The target is a RES domain-containing protein from a hydrothermal vent metagenome.

Target sequence: MNDYYYHRASPLEAGFFESDVSLKDLSENKSKASQVYLPEPVHLKLLDDIDYQSLEDILFTPLSLIRNDVLNSLLSINLYQTQFLPVDIEQDERFSEDYFILYNYNMIPSKEAIVQTEKDSNTVNKKINWDNLAKRPLDQRMLFYIENEPNITIVHQSIKEIFNEAEIEWDFIKMT

Starting nanobody, numbered sequentially along the chain: EVQLVESGGGLVQAGGSLRLSCVASGITIKDRDLAWYRQPPGNERDWVATITPKGTYYADSVKGRFTVSRDNAKNTLYLQMNSLEPEDTATYYCWDFEDFIWGQGTLVTVSS

Backbone model:
Amino acid sequence: MNDYYYHRASPLEAGFFESDVSLKDLSENKSKASQVYLPEPVHLKLLDDIDYQSLEDILFTPLSLIRNDVLNSLLSINLYQTQFLPVDIEQDERFSEDYFILYNYNMIPSKEAIVQTEKDSNTVNKKINWDNLAKRPLDQRMLFYIENEPNITIVHQSIKEIFNEAEIEWDFIKMT
Amino acid sequence: EVQLVESGGGLVQAGGSLRLSCVASGITIKDRDLAWYRQPPGNERDWVATITPKGTYYADSVKGRFTVSRDNAKNTLYLQMNSLEPEDTATYYCWDFEDFIWGQGTLVTVSS
Repeated sequence: MNDYYYHRASPLEAGFFESDVSLKDLSENKSKASQVYLPEPVHLKLLDDIDYQSLEDILFTPLSLIRNDVLNSLLSINLYQTQFLPVDIEQDERFSEDYFILYNYNMIPSKEAIVQTEKDSNTVNKKINWDNLAKRPLDQRMLFYIENEPNITIVHQSIKEIFNEAEIEWDFIKMT
Repeated sequence: EVQLVESGGGLVQAGGSLRLSCVASGITIKDRDLAWYRQPPGNERDWVATITPKGTYYADSVKGRFTVSRDNAKNTLYLQMNSLEPEDTATYYCWDFEDFIWGQGTLVTVSS
């Protein structure tokens, strides 16, 4: 069985760091479904009232930031069209390199991923075509987003199982 | 089968207000993650607002002007839009994260 999950977009993603154009630029670049080259780590400044020691293994910003223990658990698999971009976190002139951006540019086109349903004469709804997605090899549907929705990351149950075995908490919501 | 139907759009002058509705069937909206998105003419779809069991969240461009809410008894999601600006002109879509489904949208036109 192929269960899929998404992580909850939340104000926690927007509330940890001073506004950073680099995260917005990278998020916008995902719409092009292309890899990036960054000559230096992305620099983020943590807000003064956030306790760095209480930060979770995974932070939800415009992009997902993952701690190196999360990164290490994912190195056992080959994530299709995914880069781990280094991040420098600054707070009070202290610097940390504990986090990476999980930059996934694995876009599944709408024509493949979305099916329209008709209700009443002129009412049309759209939803994910799970049966069609299942035709892809598993490695290409472990971690992805759908065209025009680059900020909604969808994960296959195999990623959730990796995190469960590593005792990594992630706020997954099962998709139906 | 799941269906979302948006309504309440129309023509309004700048500074005006509209309330959009999204009636759901085939699901119970209580405790669901639901959102409003909009697509301005000739542009890509933008996130507007999200409601979850934990709270409500808004894009910076609409914060303080728009309010998302739900009526569980009517199985309906609402978007109250105040202080409308011409830049709010778009087709507005209701979105269900769990089923990854959205409706046909309702057009809002804000005239200057």

All structures and binding changes here come from a computational model, not from measurement.

How does the starting design, the first reference, respond to Asp33Ile, Trp95Arg and Glu98Leu?

Prediction: The mutant is a far poorer predicted binder, with no reliable pose. In the reference, CDR1's Asp33 hydrogen-bonds to target Tyr6 and forms a salt bridge with Arg8, neither possible for isoleucine's side chain. In CDR3, Trp95 rests against target Glu149 and Ile152, and Glu98 against Ile173. Any of these substitutions could be responsible.

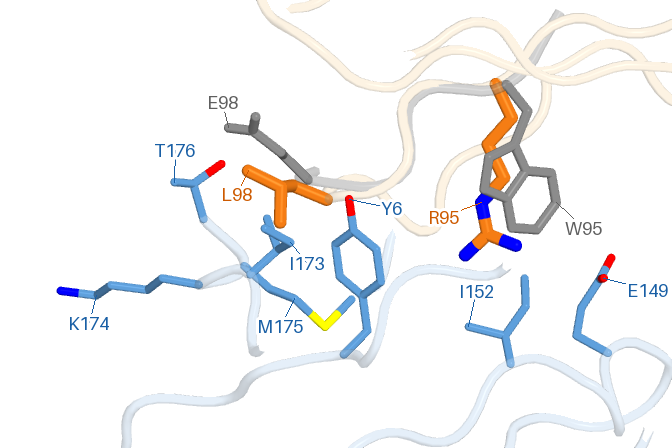
Glu98Leu and Trp95Arg overlaid on the reference pose near target Glu149, Ile152 and Ile173, with old side chains gray, new ones orange and target residues blue. Throughout, dashed lines are the polar contacts of just the one model drawn; the text counts only contacts that most of the models share.

What follows from Lys54Glu, Glu98Tyr and Asp99Gly?

Prediction: This is a poorer predicted binder, and its placement is uncertain. Glycine cannot keep Asp99's side-chain hydrogen bond to target Thr176 and may loosen CDR3. In CDR2, Lys54 grazes target Asp171, which could repel a glutamate.

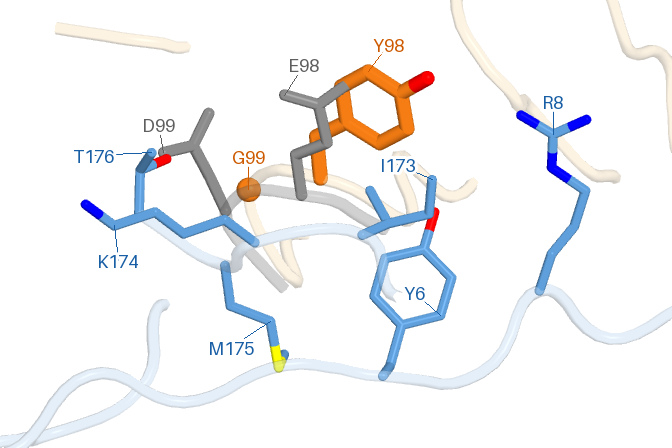
Glu98Tyr and Asp99Gly near target Ile173 and Thr176.

What about Asp33Tyr with Trp95His?

Prediction: A far poorer predicted binder results, without a dependable pose. Tyrosine lacks the charge that pairs with target Arg8, and histidine offers Ile152 less nonpolar surface than tryptophan.

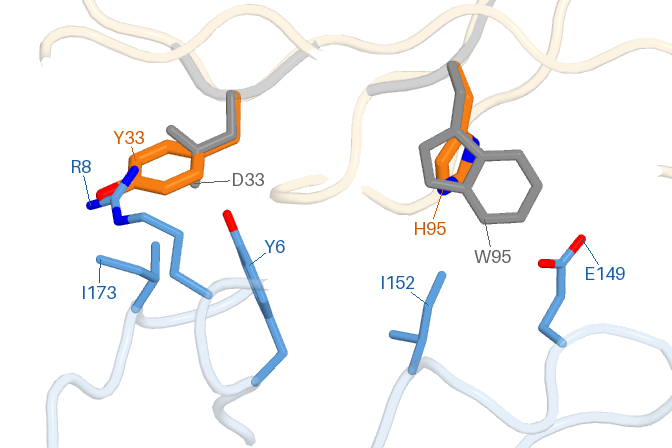
Asp33Tyr and Trp95His overlaid on the reference pose near target Tyr6, Arg8 and Ile152.

How do Asp33Ser and Phe100Tyr fare?

Prediction: They make a far poorer predicted binder that the model cannot place firmly. Serine gives up the salt bridge. CDR3's Phe100 sits among target Ile114, Ile128, Ile146, Ile152 and Met175, greasy surroundings where an added hydroxyl may be costly.

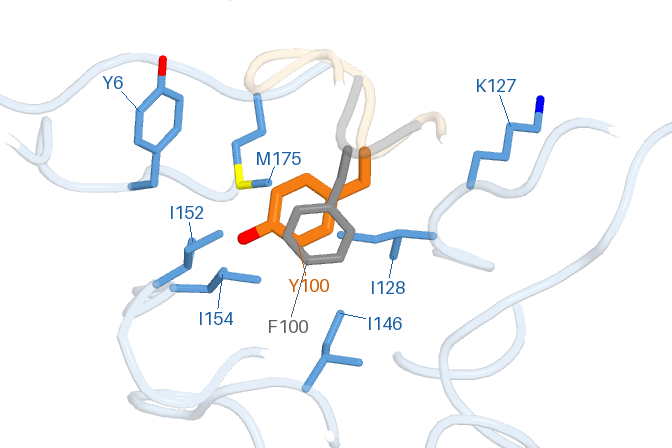
Phe100Tyr overlaid on the reference pose among target Ile128, Ile146 and Met175.

What happens with Asp33Ile and Tyr57Gly?

Prediction: The mutant is a far poorer predicted binder, with no settled pose. It gives up both Asp33's polar bonds and the CDR2 ring that lies against target Pro11.

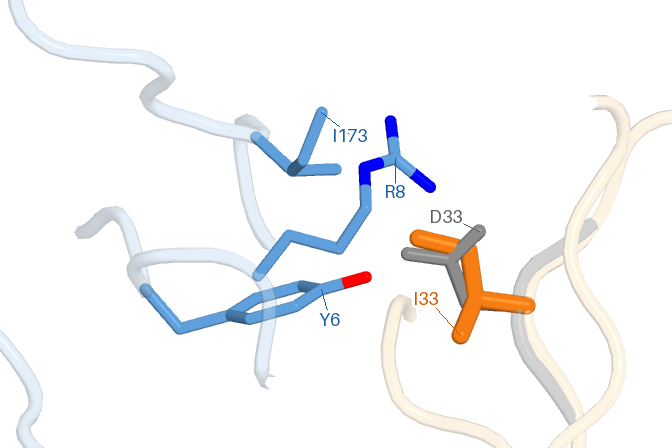
Asp33Ile overlaid on the reference pose beside target Tyr6 and Arg8.

What do Leu34Ile, Lys54Glu and Glu98Asp do?

Prediction: Together they give a far poorer predicted binder of uncertain placement. Leu34 in CDR1 has no steady target contact, Lys54 only skims Asp171, and aspartate keeps Glu98's charge with less reach toward target Ile173. These contacts hardly explain so large a drop.

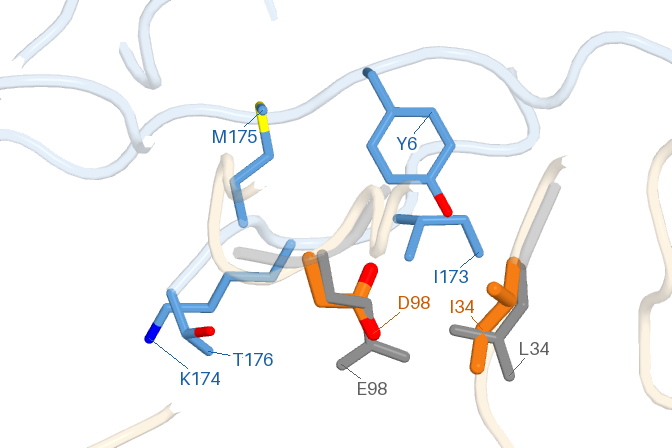
Glu98Asp and Leu34Ile overlaid on the reference pose, with target Ile173 and Thr176.

What comes of Pro53Asp with Asp99Asn?

Prediction: The mutant is neither a better nor a poorer predicted binder. In CDR2, Asp53 forms a salt bridge with target Arg8, which proline only brushed, while Asn99 keeps the hydrogen bond to Thr176. An extra salt bridge evidently guarantees no gain.

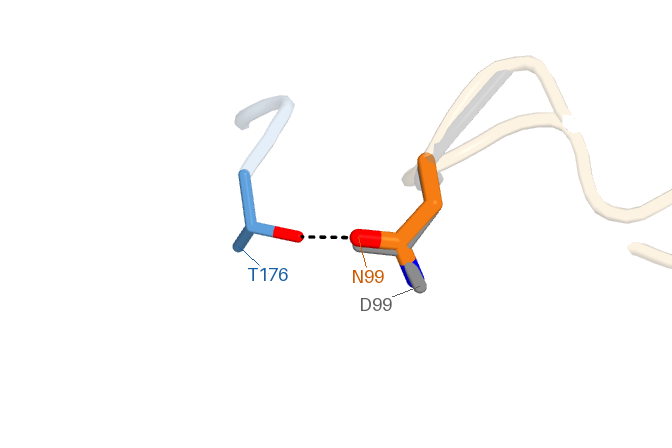
Asp99Asn beside target Thr176.

How do Phe97Leu and Asp99Thr compare?

Prediction: This far better predicted binder becomes the reference. CDR3's Leu97 touches target Tyr6 and Ile152, as phenylalanine did. Thr99 loses the hydrogen bond to target Thr176 and only grazes it and Lys127, while Asp33 now also presses against Tyr6. The contacts leave the size of the gain unexplained.

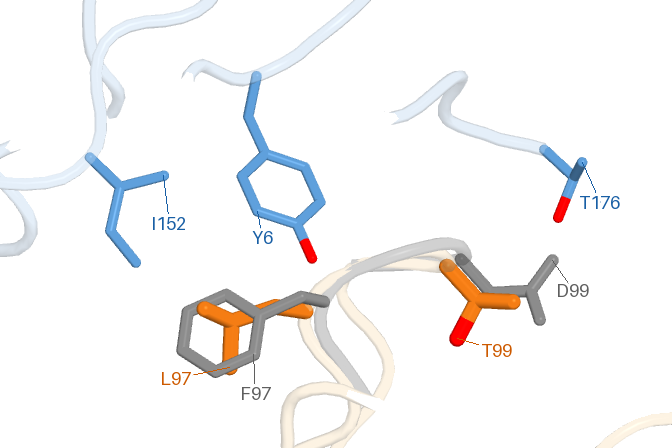
Phe97Leu and Asp99Thr with target Tyr6, Ile152 and Thr176.

What is the effect of Tyr57Pro and Leu97Val?

Prediction: It is an equally good predicted binder, and the reference stands. Valine still reaches target Tyr6 and Ile152. Tyr57 has no steady contact in this reference and Pro57 just skims target Pro11, so little appears to be at stake.

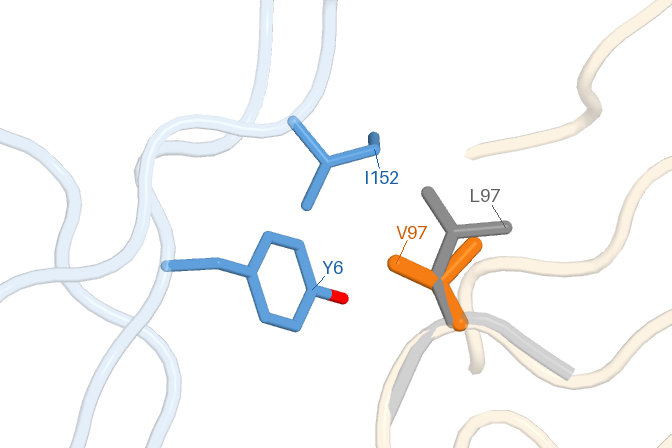
Leu97Val beside target Tyr6 and Ile152.

What if Leu97Phe, Glu98Ala and Thr99Asn are combined?

Prediction: The combination is a better predicted binder and takes over as the reference. Phe97 meets target Tyr6 and Ile152, and Asn99 hydrogen-bonds to Thr176. Ala98 gives up contact with target Ile173 but keeps the backbone hydrogen bond to Thr176, which needs no side chain. The binder's Tyr37, Trp95 and Trp102 gain contact with target Pro150, while Phe100 leaves Ile152, suggesting a small reseating.

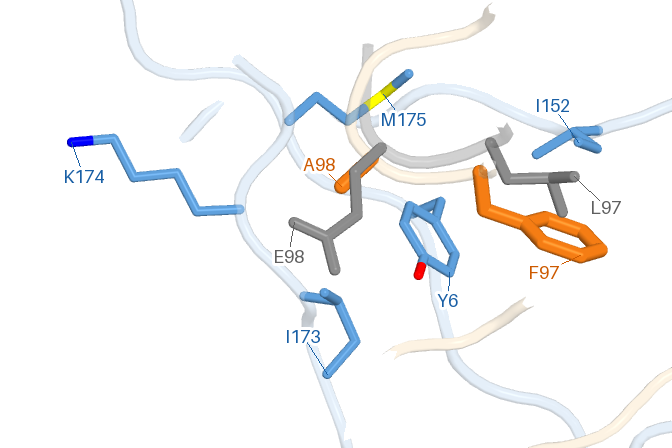
Glu98Ala and Leu97Phe near target Tyr6, Ile152 and Ile173.

Where do Asp33Met and Trp95Val lead?

Prediction: They yield a far poorer predicted binder, lacking a trustworthy pose. Methionine cannot form the salt bridge with target Arg8, and valine is probably too small to cover Pro150 and Ile152 as tryptophan does.

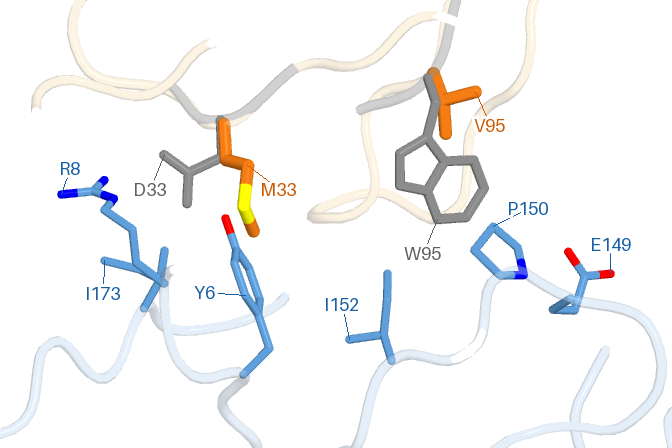
Asp33Met and Trp95Val overlaid on the reference pose near target Arg8, Pro150 and Ile152.

What about Asp31Ser, Phe97Thr and Phe100Gln?

Prediction: This mutant is a far poorer predicted binder, with no clear placement. CDR1's Asp31 only brushes target Arg8. The likelier cost is trading both aromatic rings for polar groups, particularly at position 100, among the target's isoleucines and Met175.

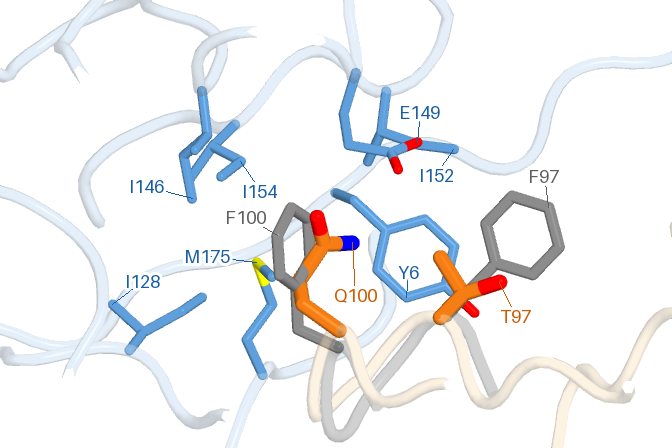
Phe100Gln and Phe97Thr near target Tyr6, Ile128, Ile146 and Ile152.

How does the reference respond to Asp33Arg, Tyr57Gln and Ile101Asp?

Prediction: The result is a far poorer predicted binder, whose pose is unresolved. Arg33 would bring positive charge up to target Arg8. Tyr57 in this reference lies along target Ala9 to Pro11, hydrogen-bonding to the backbone, while CDR3's Ile101 only grazes Lys126. Charge reversal is a plausible cause, though not isolated.

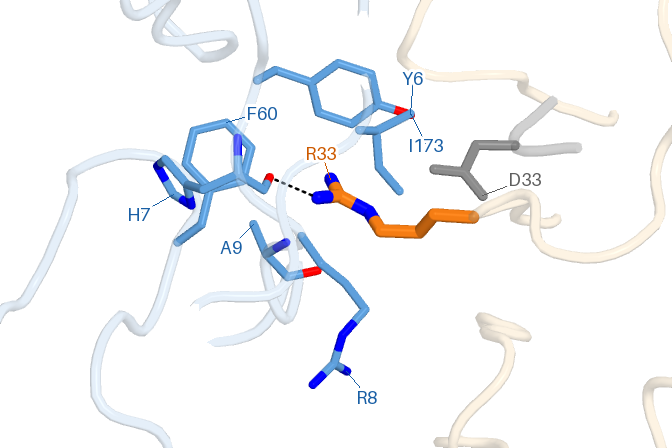
Asp33Arg near target Tyr6 and Arg8.

What do Thr52Gln and Asn99Thr bring?

Prediction: A better predicted binder emerges and becomes the reference. In CDR2, the longer Gln52 keeps threonine's contact with target Arg8 and adds a hydrogen bond to the Ala9 backbone. Thr99 gives up its predecessor's bond to target Thr176, and the binder's Lys54 loses a salt bridge with Asp171. Either substitution could carry the gain.

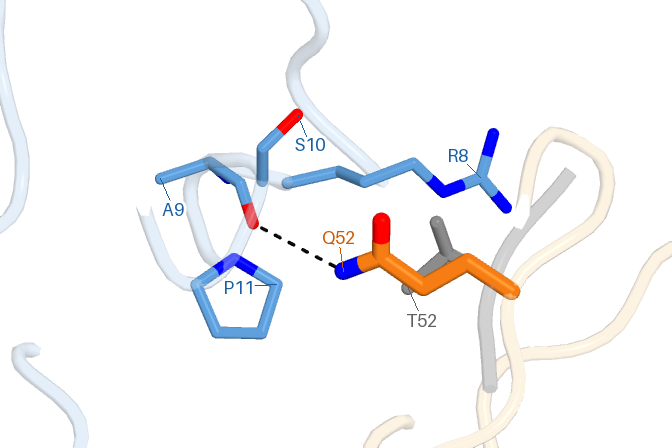
Thr52Gln beside target Arg8 and Ala9.

What happens with Gln52Thr and Ala98Gln?

Prediction: The mutant is about as good a predicted binder, so the reference stays. Thr52 loses the bond to target Ala9, while Gln98 touches Tyr6 and Ile173 and hydrogen-bonds to the Lys174 backbone. Lys54 also regains target Asp171. Gains and losses may cancel.

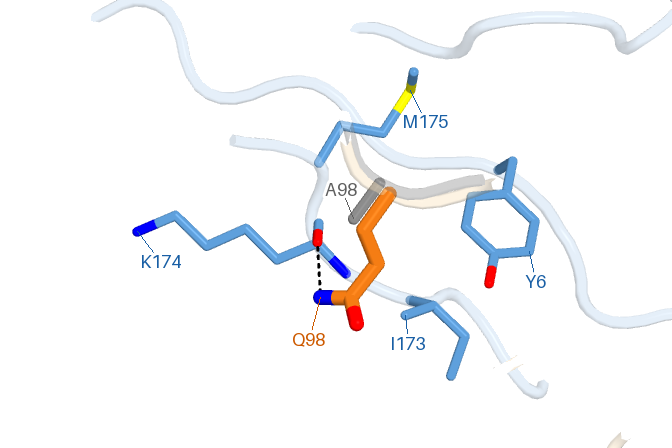
Ala98Gln near target Tyr6, Ile173 and Lys174.

How do Tyr57Gln, Phe97Arg and Ala98Gly fare?

Prediction: They leave a comparable predicted binder, and the reference is kept. Gln57 still touches target Pro11, and Gly98 retains the backbone bond to Thr176. Arg97 lies against target Tyr6 and Ile152, perhaps using its hydrocarbon stem in place of the ring.

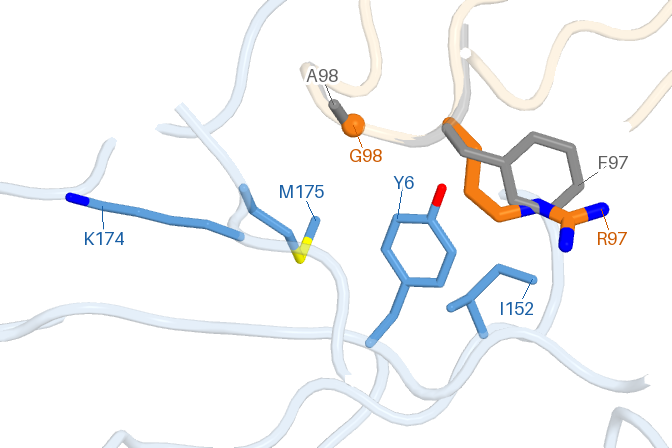
Phe97Arg and Ala98Gly near target Tyr6, Ile152 and Met175.

What follows from Tyr57Phe, Ala98Lys and Ile101Tyr?

Prediction: The mutant is a far poorer predicted binder. Phe57 keeps target Pro11, Lys98 meets Lys174, and Tyr101 gains Asn125 and Lys127. However, the binder's Tyr37 and Trp95 lose target Pro150, and Gln52 loses its bond to Ala9. These losses, or repulsion between the lysines, may outweigh the added contacts.

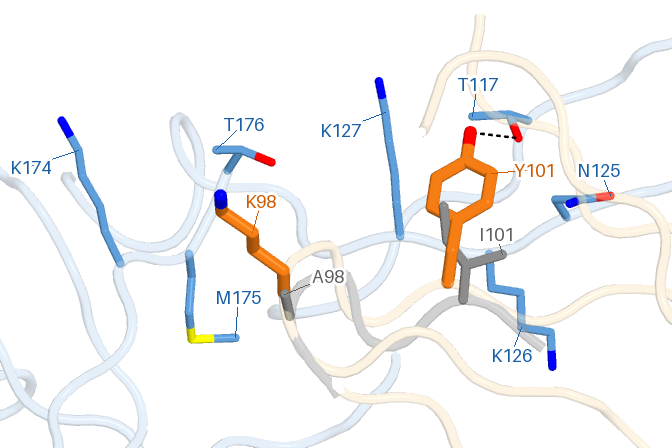
Ala98Lys and Ile101Tyr near target Asn125, Lys127 and Lys174.

The best design carries Thr52Gln, Glu98Ala and Asp99Thr. It is a far better predicted binder than the start, with a confidently modelled interface.

Final sequence: EVQLVESGGGLVQAGGSLRLSCVASGITIKDRDLAWYRQPPGNERDWVATIQPKGTYYADSVKGRFTVSRDNAKNTLYLQMNSLEPEDTATYYCWDFATFIWGQGTLVTVSS

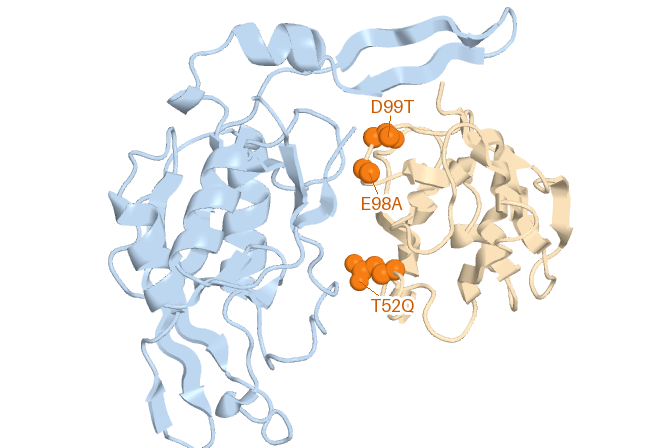
The final complex, with the target pale blue, the binder pale orange and side chains that differ from the start as orange spheres.

For this target, the predictions favor aspartate at binder position 33, paired with target Tyr6 and Arg8. They favor tryptophan at 95, over target Pro150 and Ile152, and phenylalanine at 100, in the hydrophobic patch formed by Ile128, Ile146, Ile152, Ile154 and Met175. Every mutant altering one of these is a far poorer predicted binder, although none is altered alone.

Other binder positions look more flexible. Position 97 needs to reach target Tyr6 and Ile152, which phenylalanine, leucine, valine and arginine all manage. Position 98 holds target Thr176 through its backbone, so alanine suffices, and glycine or glutamine also fits. Every improved mutant has a neutral threonine or asparagine at 99, where a hydrogen bond appears optional. Glutamine at 52 offers a useful but apparently replaceable bond to the target's Ala9 backbone, and 57 accepts several side chains.

The predictions argue against removing or reversing the charge at 33, shrinking Trp95 or making position 100 polar. More tentatively, they disfavor glutamate at 54, near target Asp171, and lysine at 98, beside target Lys174.